Student: The site on our target, the flagellar protein FliJ, is a helical surface where leucines and aromatic rings lie among glutamines and charged side chains. How does a nanobody cover the greasy parts while satisfying the polar groups beside them?

The target sequence is: MSGLEIAADMARDRRDAAVQVLAQARQKWLAAQVQLDQLESYAQECTARWATRSLSCTPELMRHHYQFMERLDHAIALQTGIVRELGQGVERAAVPVREAEARLESLRQLVQARERELQLQADRRAQKQTDEQAALQHRRHGERSEEWR

The starting nanobody is: EVQLVESGGGVVQPGRSLRLSCAASGFTFSYYAMHWVRQAPGKGLEWIGNIFFVGLTDYNPSLKSLVTISRDDSTNTLYLQMNSLRAEDTAIYYCARKRGFFPGDPGDTSNLEYWGKGTLVTVSS

Tutor: We can compare variants, each against the working design, meaning the best so far. Every effect comes from a computed assessment of a predicted structure, and neither is confirmed by experiment. Residues are numbered sequentially along each chain, without an antibody scheme.

Student: What does the first edit, D58I in CDR2, do?

Tutor: Predicted binding is far weaker. The binder's Asp58 hydrogen-bonds to target His64, which an isoleucine side chain cannot do, and the variant has no reliable placement on FliJ.

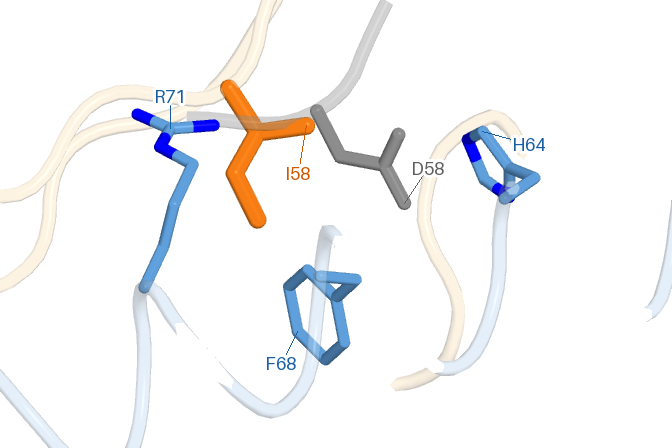
D58I is shown with target His64, Phe68 and Arg71, with the old side chain gray, the new one orange and target residues blue. These views use one predicted model apiece and draw its polar contacts as dashes; the discussion ignores those that don't recur across predictions.

Student: And G104M, in CDR3?

Tutor: The predicted effect is negative. The binder's Gly104 just grazes target Tyr42 and Arg49, and with methionine the complex becomes uncertain. The loop may need glycine's small size or backbone freedom.

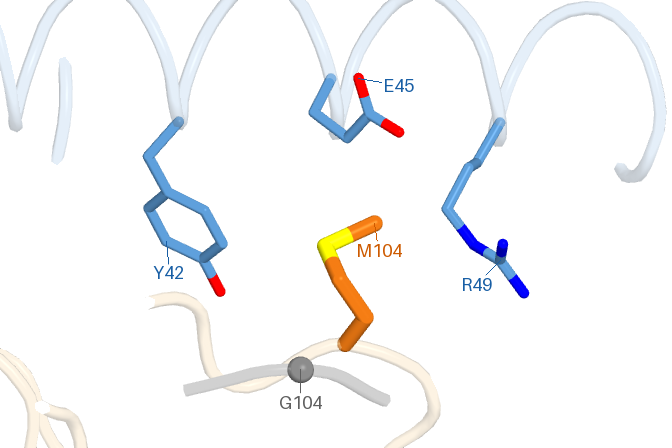
G104M is shown with target Tyr42, Glu45 and Arg49.

Student: What about D105E, next door?

Tutor: It scores about level with the working design, so aspartate stays. The binder's Asp105 forms a salt bridge with target Arg49. The longer glutamate also reaches target Arg53, while binder Tyr31 loses its packing against target Gln35. An added salt bridge need not bring a net gain.

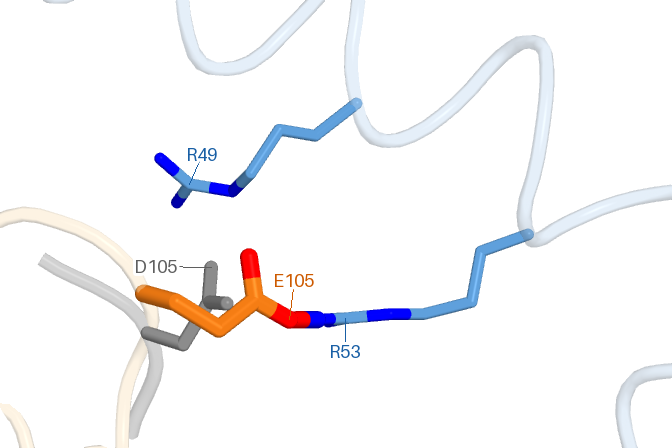
D105E appears beside target Arg49 and Arg53.

Student: How does L56F in CDR2 fare?

Tutor: Computed binding goes down. The binder's Leu56 rests against target Arg71 and Leu72, whereas the phenylalanine variant finds no dependable fit. Both side chains are hydrophobic, so shape probably matters here.

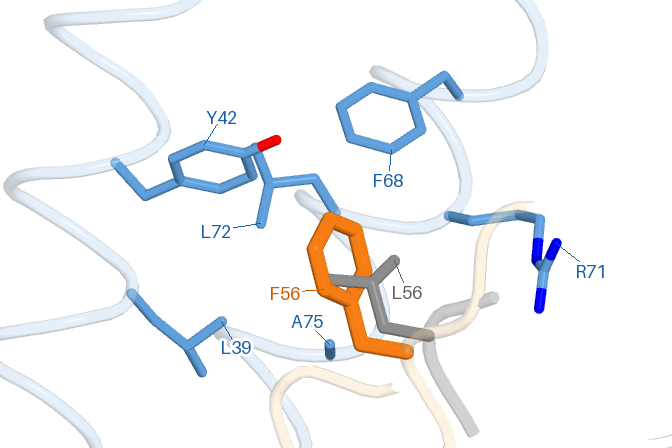
L56F is drawn among target residues including Phe68, Arg71 and Leu72.

Student: What happens with P103M in CDR3?

Tutor: It is predicted to impair binding. The binder's Pro103 lies against target Tyr42, and methionine leaves the binding mode unresolved. Proline may both shape the loop and offer a compact surface to the aromatic ring.

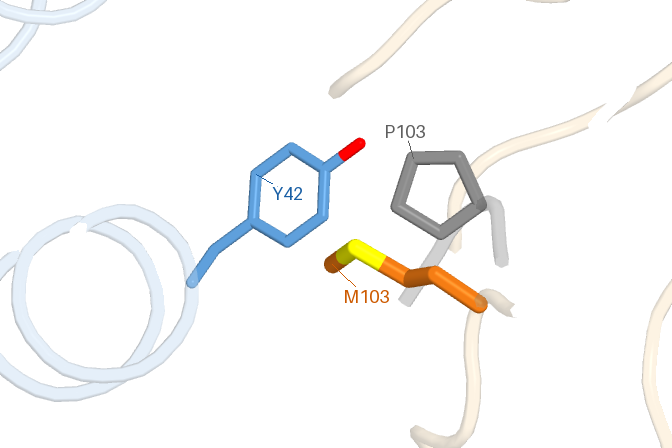
P103M is overlaid on the earlier design's pose, beside target Tyr42.

Student: Back in CDR2, what about L56R?

Tutor: It scores far below the working design. Leucine's packing against target Arg71 and Leu72 gives way to an uncertain complex. A positive charge probably suits neither neighbour, and like phenylalanine, arginine may be too large.

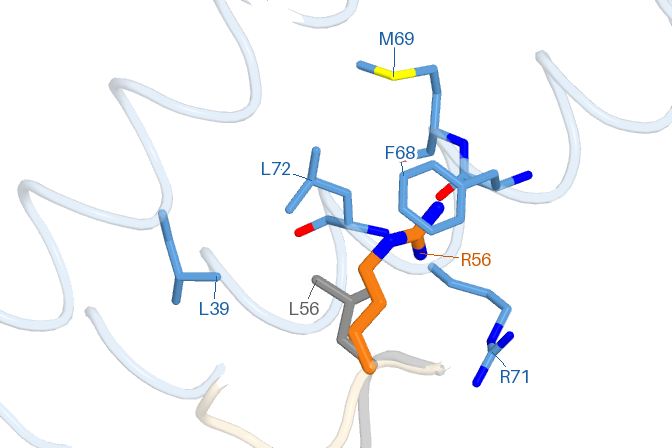
L56R is overlaid on the earlier pose, near target Phe68, Arg71 and Leu72.

Student: And the step with F102L, in CDR3?

Tutor: Predicted binding is stronger, and F102L enters the working design. The binder's Phe102 touches target Gln38, Ser41 and Tyr42, while leucine keeps only Gln38. However, binder Phe52 and Val54 now meet target Leu39, and binder Asp105 packs against target Arg49, although binder Tyr31 loses target Val34. The smaller side chain may let neighbouring loops settle closer.

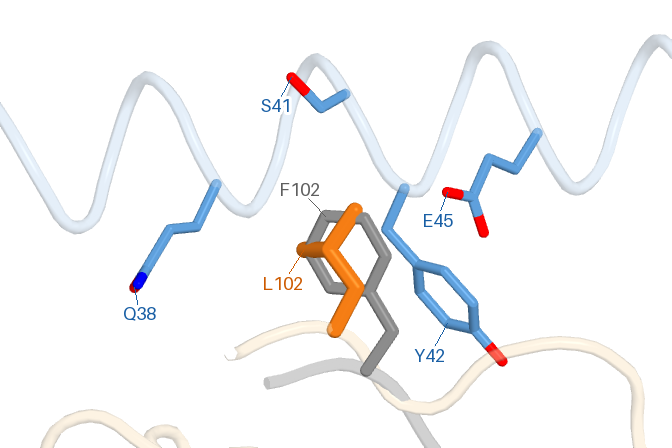
F102L is shown with target Gln38, Ser41, Tyr42 and Glu45.

Student: What does G104V do on that background?

Tutor: Computed binding goes down. The binder's glycine lightly brushes target Tyr42, Glu45 and Arg49, and valine makes no lasting contact. As with methionine, a side chain here may disturb the loop.

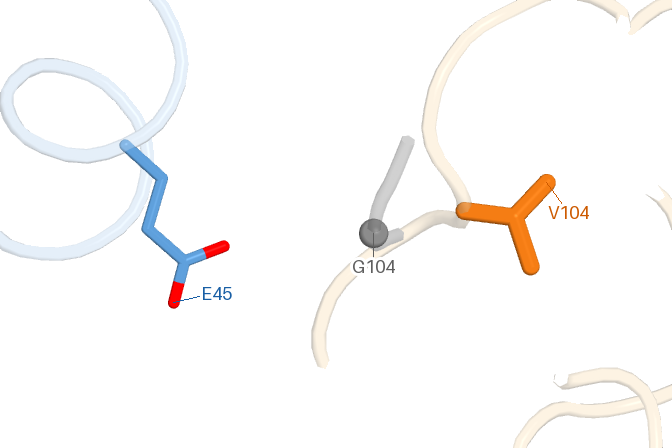
G104V appears beside target Glu45.

Student: How about S30D, in CDR1?

Tutor: The predicted effect is negative. Serine and aspartate both only skim target Gln35, but packing is lost elsewhere: binder Val54, Leu56 and Asp105 ease away from target Leu39, Arg71 and Arg49, respectively. The local contact does not explain why.

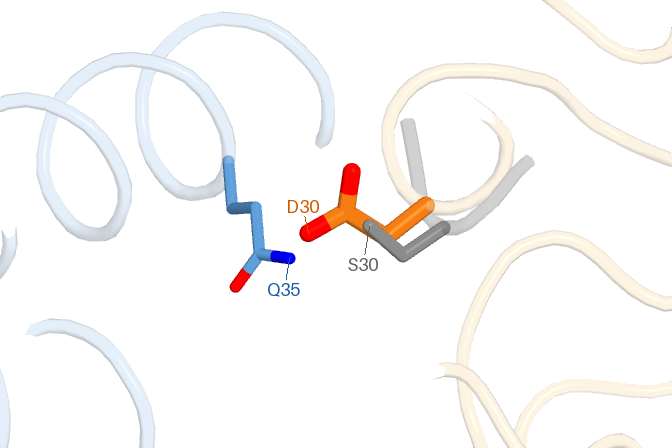
S30D is drawn with target Gln35.

Student: And T57S, in CDR2?

Tutor: Predicted binding is essentially unchanged, and threonine stays. Either residue hydrogen-bonds to target Arg71 through its backbone, which probably explains the tolerance. Binder Tyr31 regains target Val34, while binder Val54 loses target Leu39.

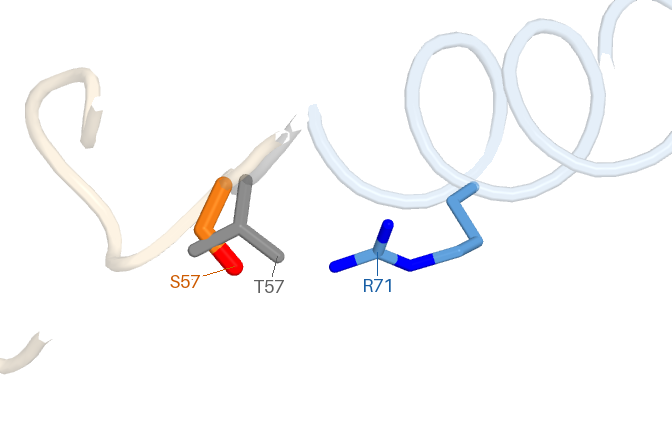
T57S is shown beside target Arg71.

Student: What comes of F101D in CDR3?

Tutor: It is predicted to improve binding and is carried forward with F102L. The binder's Phe101 leans on target Gln38, whereas aspartate hydrogen-bonds to it. Binder Tyr31 also gains a backbone hydrogen bond to that glutamine and packing against target Val34, though binder Val54 loses target Leu39. A glutamine amide can donate hydrogen bonds, so a carboxylate plausibly suits it better than a ring.

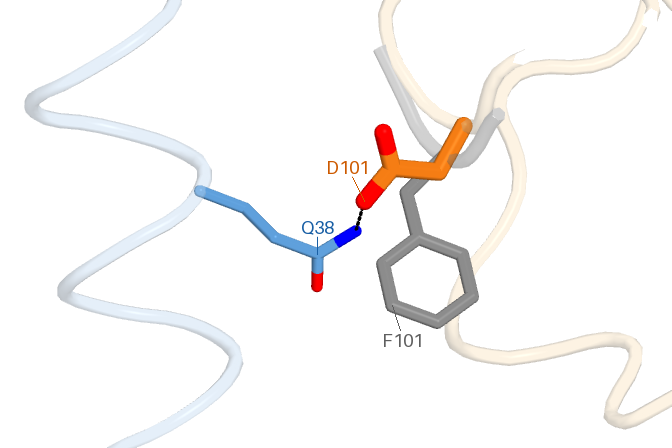
F101D appears with target Gln38.

Student: What about D58V in CDR2?

Tutor: The predicted effect is strongly negative. The binder's Asp58 now touches target Phe68 as well as bonding to target His64, and valine yields no trustworthy arrangement. Together with isoleucine, this suggests that a branched hydrophobe cannot replace the polar interaction.

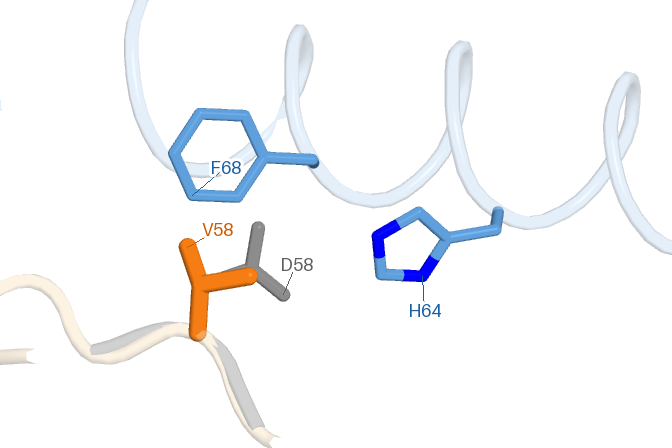
D58V is overlaid on the earlier pose, with target His64 and Phe68.

Student: How does Y31V in CDR1 compare?

Tutor: It scores about the same and is not kept. Valine gives up tyrosine's packing against target Val34 but preserves the backbone hydrogen bond to target Gln38. Binder Gly104 also gains a backbone bond to target Tyr42. The binder's ring seems dispensable here.

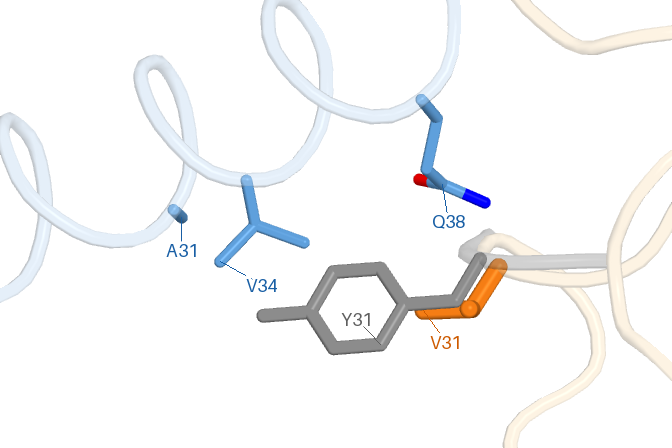
Y31V is shown with target Ala31, Val34 and Gln38.

Student: And F53L, in CDR2?

Tutor: Computed binding goes up, so F53L joins the working design. The binder's Phe53 contacts target Gln35 and Leu39, and leucine keeps both while adding target Gln38. Binder Ser30 gains a backbone hydrogen bond to target Gln35, and binder Val54 and Leu56 gain packing against target Ala75 and Tyr42, respectively. A less bulky hydrophobe may seat the whole loop more snugly.

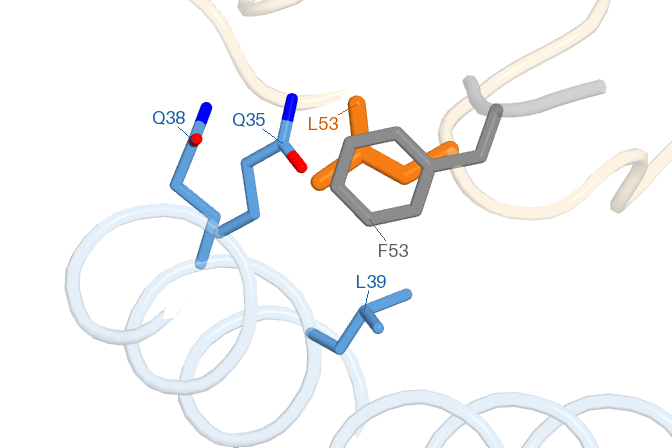
F53L is drawn with target Gln35, Gln38 and Leu39.

Student: What does G104L in CDR3 do?

Tutor: Predicted binding is much weaker. In the working design, Gly104 makes a backbone hydrogen bond to target Tyr42, and with leucine no convincing pose emerges. Methionine, valine and leucine all fall short, suggesting that this turn lacks room or needs a conformation that favors glycine.

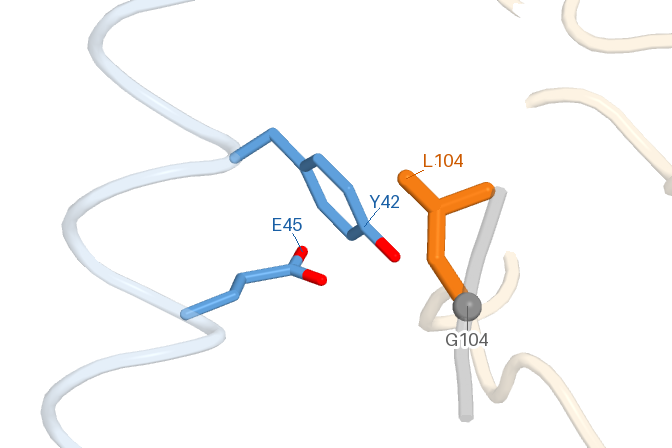
G104L is overlaid on the earlier pose, near target Tyr42 and Glu45.

Student: And Y31D, back in CDR1?

Tutor: The predicted effect is neutral, so tyrosine remains. Aspartate trades packing against target Val34 and Gln35 for a hydrogen bond to Gln35. The backbone bond to target Gln38 survives, as with valine, and may matter more than the side chain.

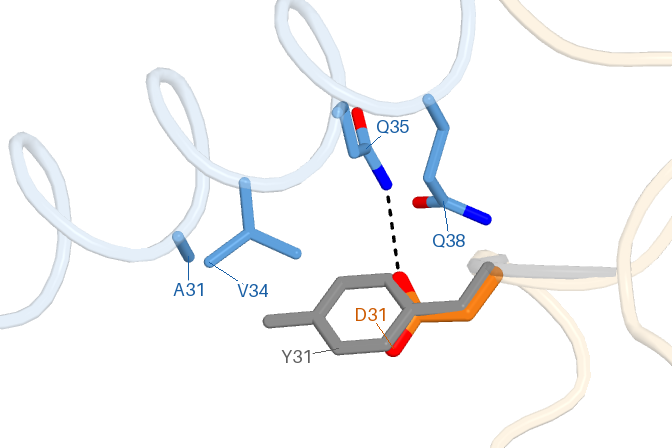
Y31D appears with target Ala31, Val34, Gln35 and Gln38.

Student: What about T109S in CDR3?

Tutor: Computed binding goes down sharply. The binder's Thr109 has no persistent contact with FliJ, yet serine leaves the complex poorly defined. The contacts do not explain this, though threonine might support the loop's own structure.

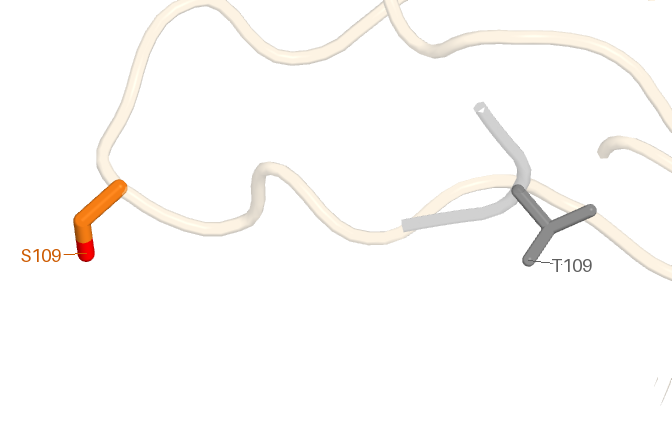
T109S is overlaid on the earlier pose, with no target residue close enough to draw.

Student: How does F52S in CDR2 fare?

Tutor: It is predicted to impair binding severely. The binder's Phe52 spans target Gln38, Leu39 and Tyr42, and the serine variant cannot be placed with confidence. A small hydroxyl side chain presumably leaves that broad patch uncovered.

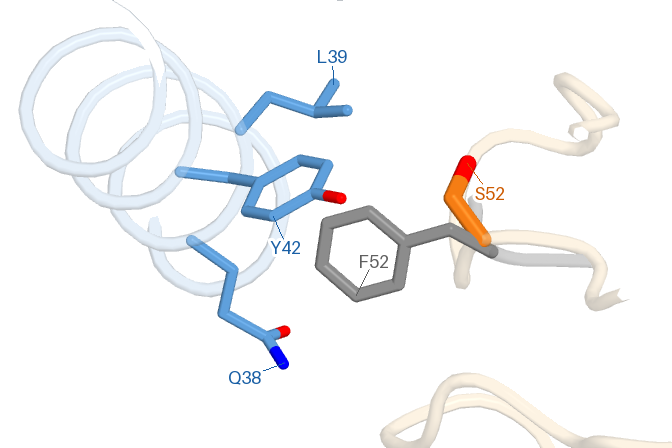
F52S is overlaid on the earlier pose, with target Gln38, Leu39 and Tyr42.

Student: Which design comes out best overall?

Tutor: The one carrying F53L/F101D/F102L. It scores far above the start, and its predicted interface is moderately confident.

Its sequence is: EVQLVESGGGVVQPGRSLRLSCAASGFTFSYYAMHWVRQAPGKGLEWIGNIFLVGLTDYNPSLKSLVTISRDDSTNTLYLQMNSLRAEDTAIYYCARKRGDLPGDPGDTSNLEYWGKGTLVTVSS

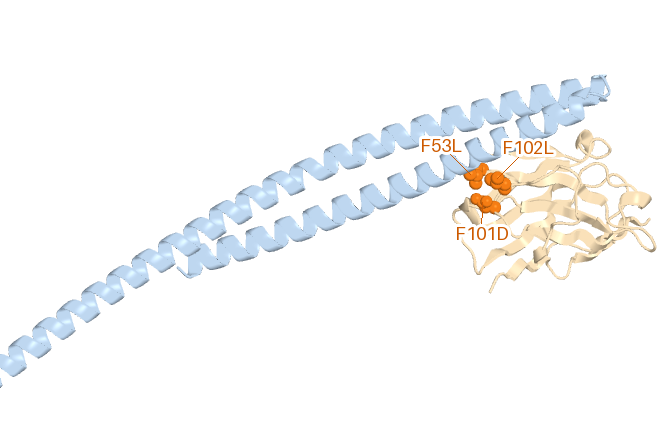
The whole final complex is shown with the target pale blue, the binder pale orange and the side chains changed by F53L/F101D/F102L as orange spheres.

Student: So what does this target want from a binder?

Tutor: The predictions favor a hydrophobic CDR2 core, with binder Phe52, Leu53 and Leu56 covering the surface around target Leu39, Tyr42 and Leu72, and binder Val54 against target Ala75, Leu78 and Gln79. Size matters by position: the binder does better with phenylalanine than serine at 52, but with leucine than phenylalanine at 53, 56 and 102.

Around that core, they favor acidic partners for polar groups: binder Asp58 for target His64, binder Asp101 for target Gln38, and aspartate or glutamate at binder position 105 for target Arg49 and Arg53. The binder's Pro103 and Gly104 suit the turn against target Tyr42, while its positions 31 and 57 bond through the backbone and tolerate the replacements tried.

On the binder, the predictions argue against branched hydrophobes at 58, arginine at 56, methionine at 103, added bulk at 104, aspartate at 30, and trimming Thr109 to serine, even though that residue has no steady hold on the target.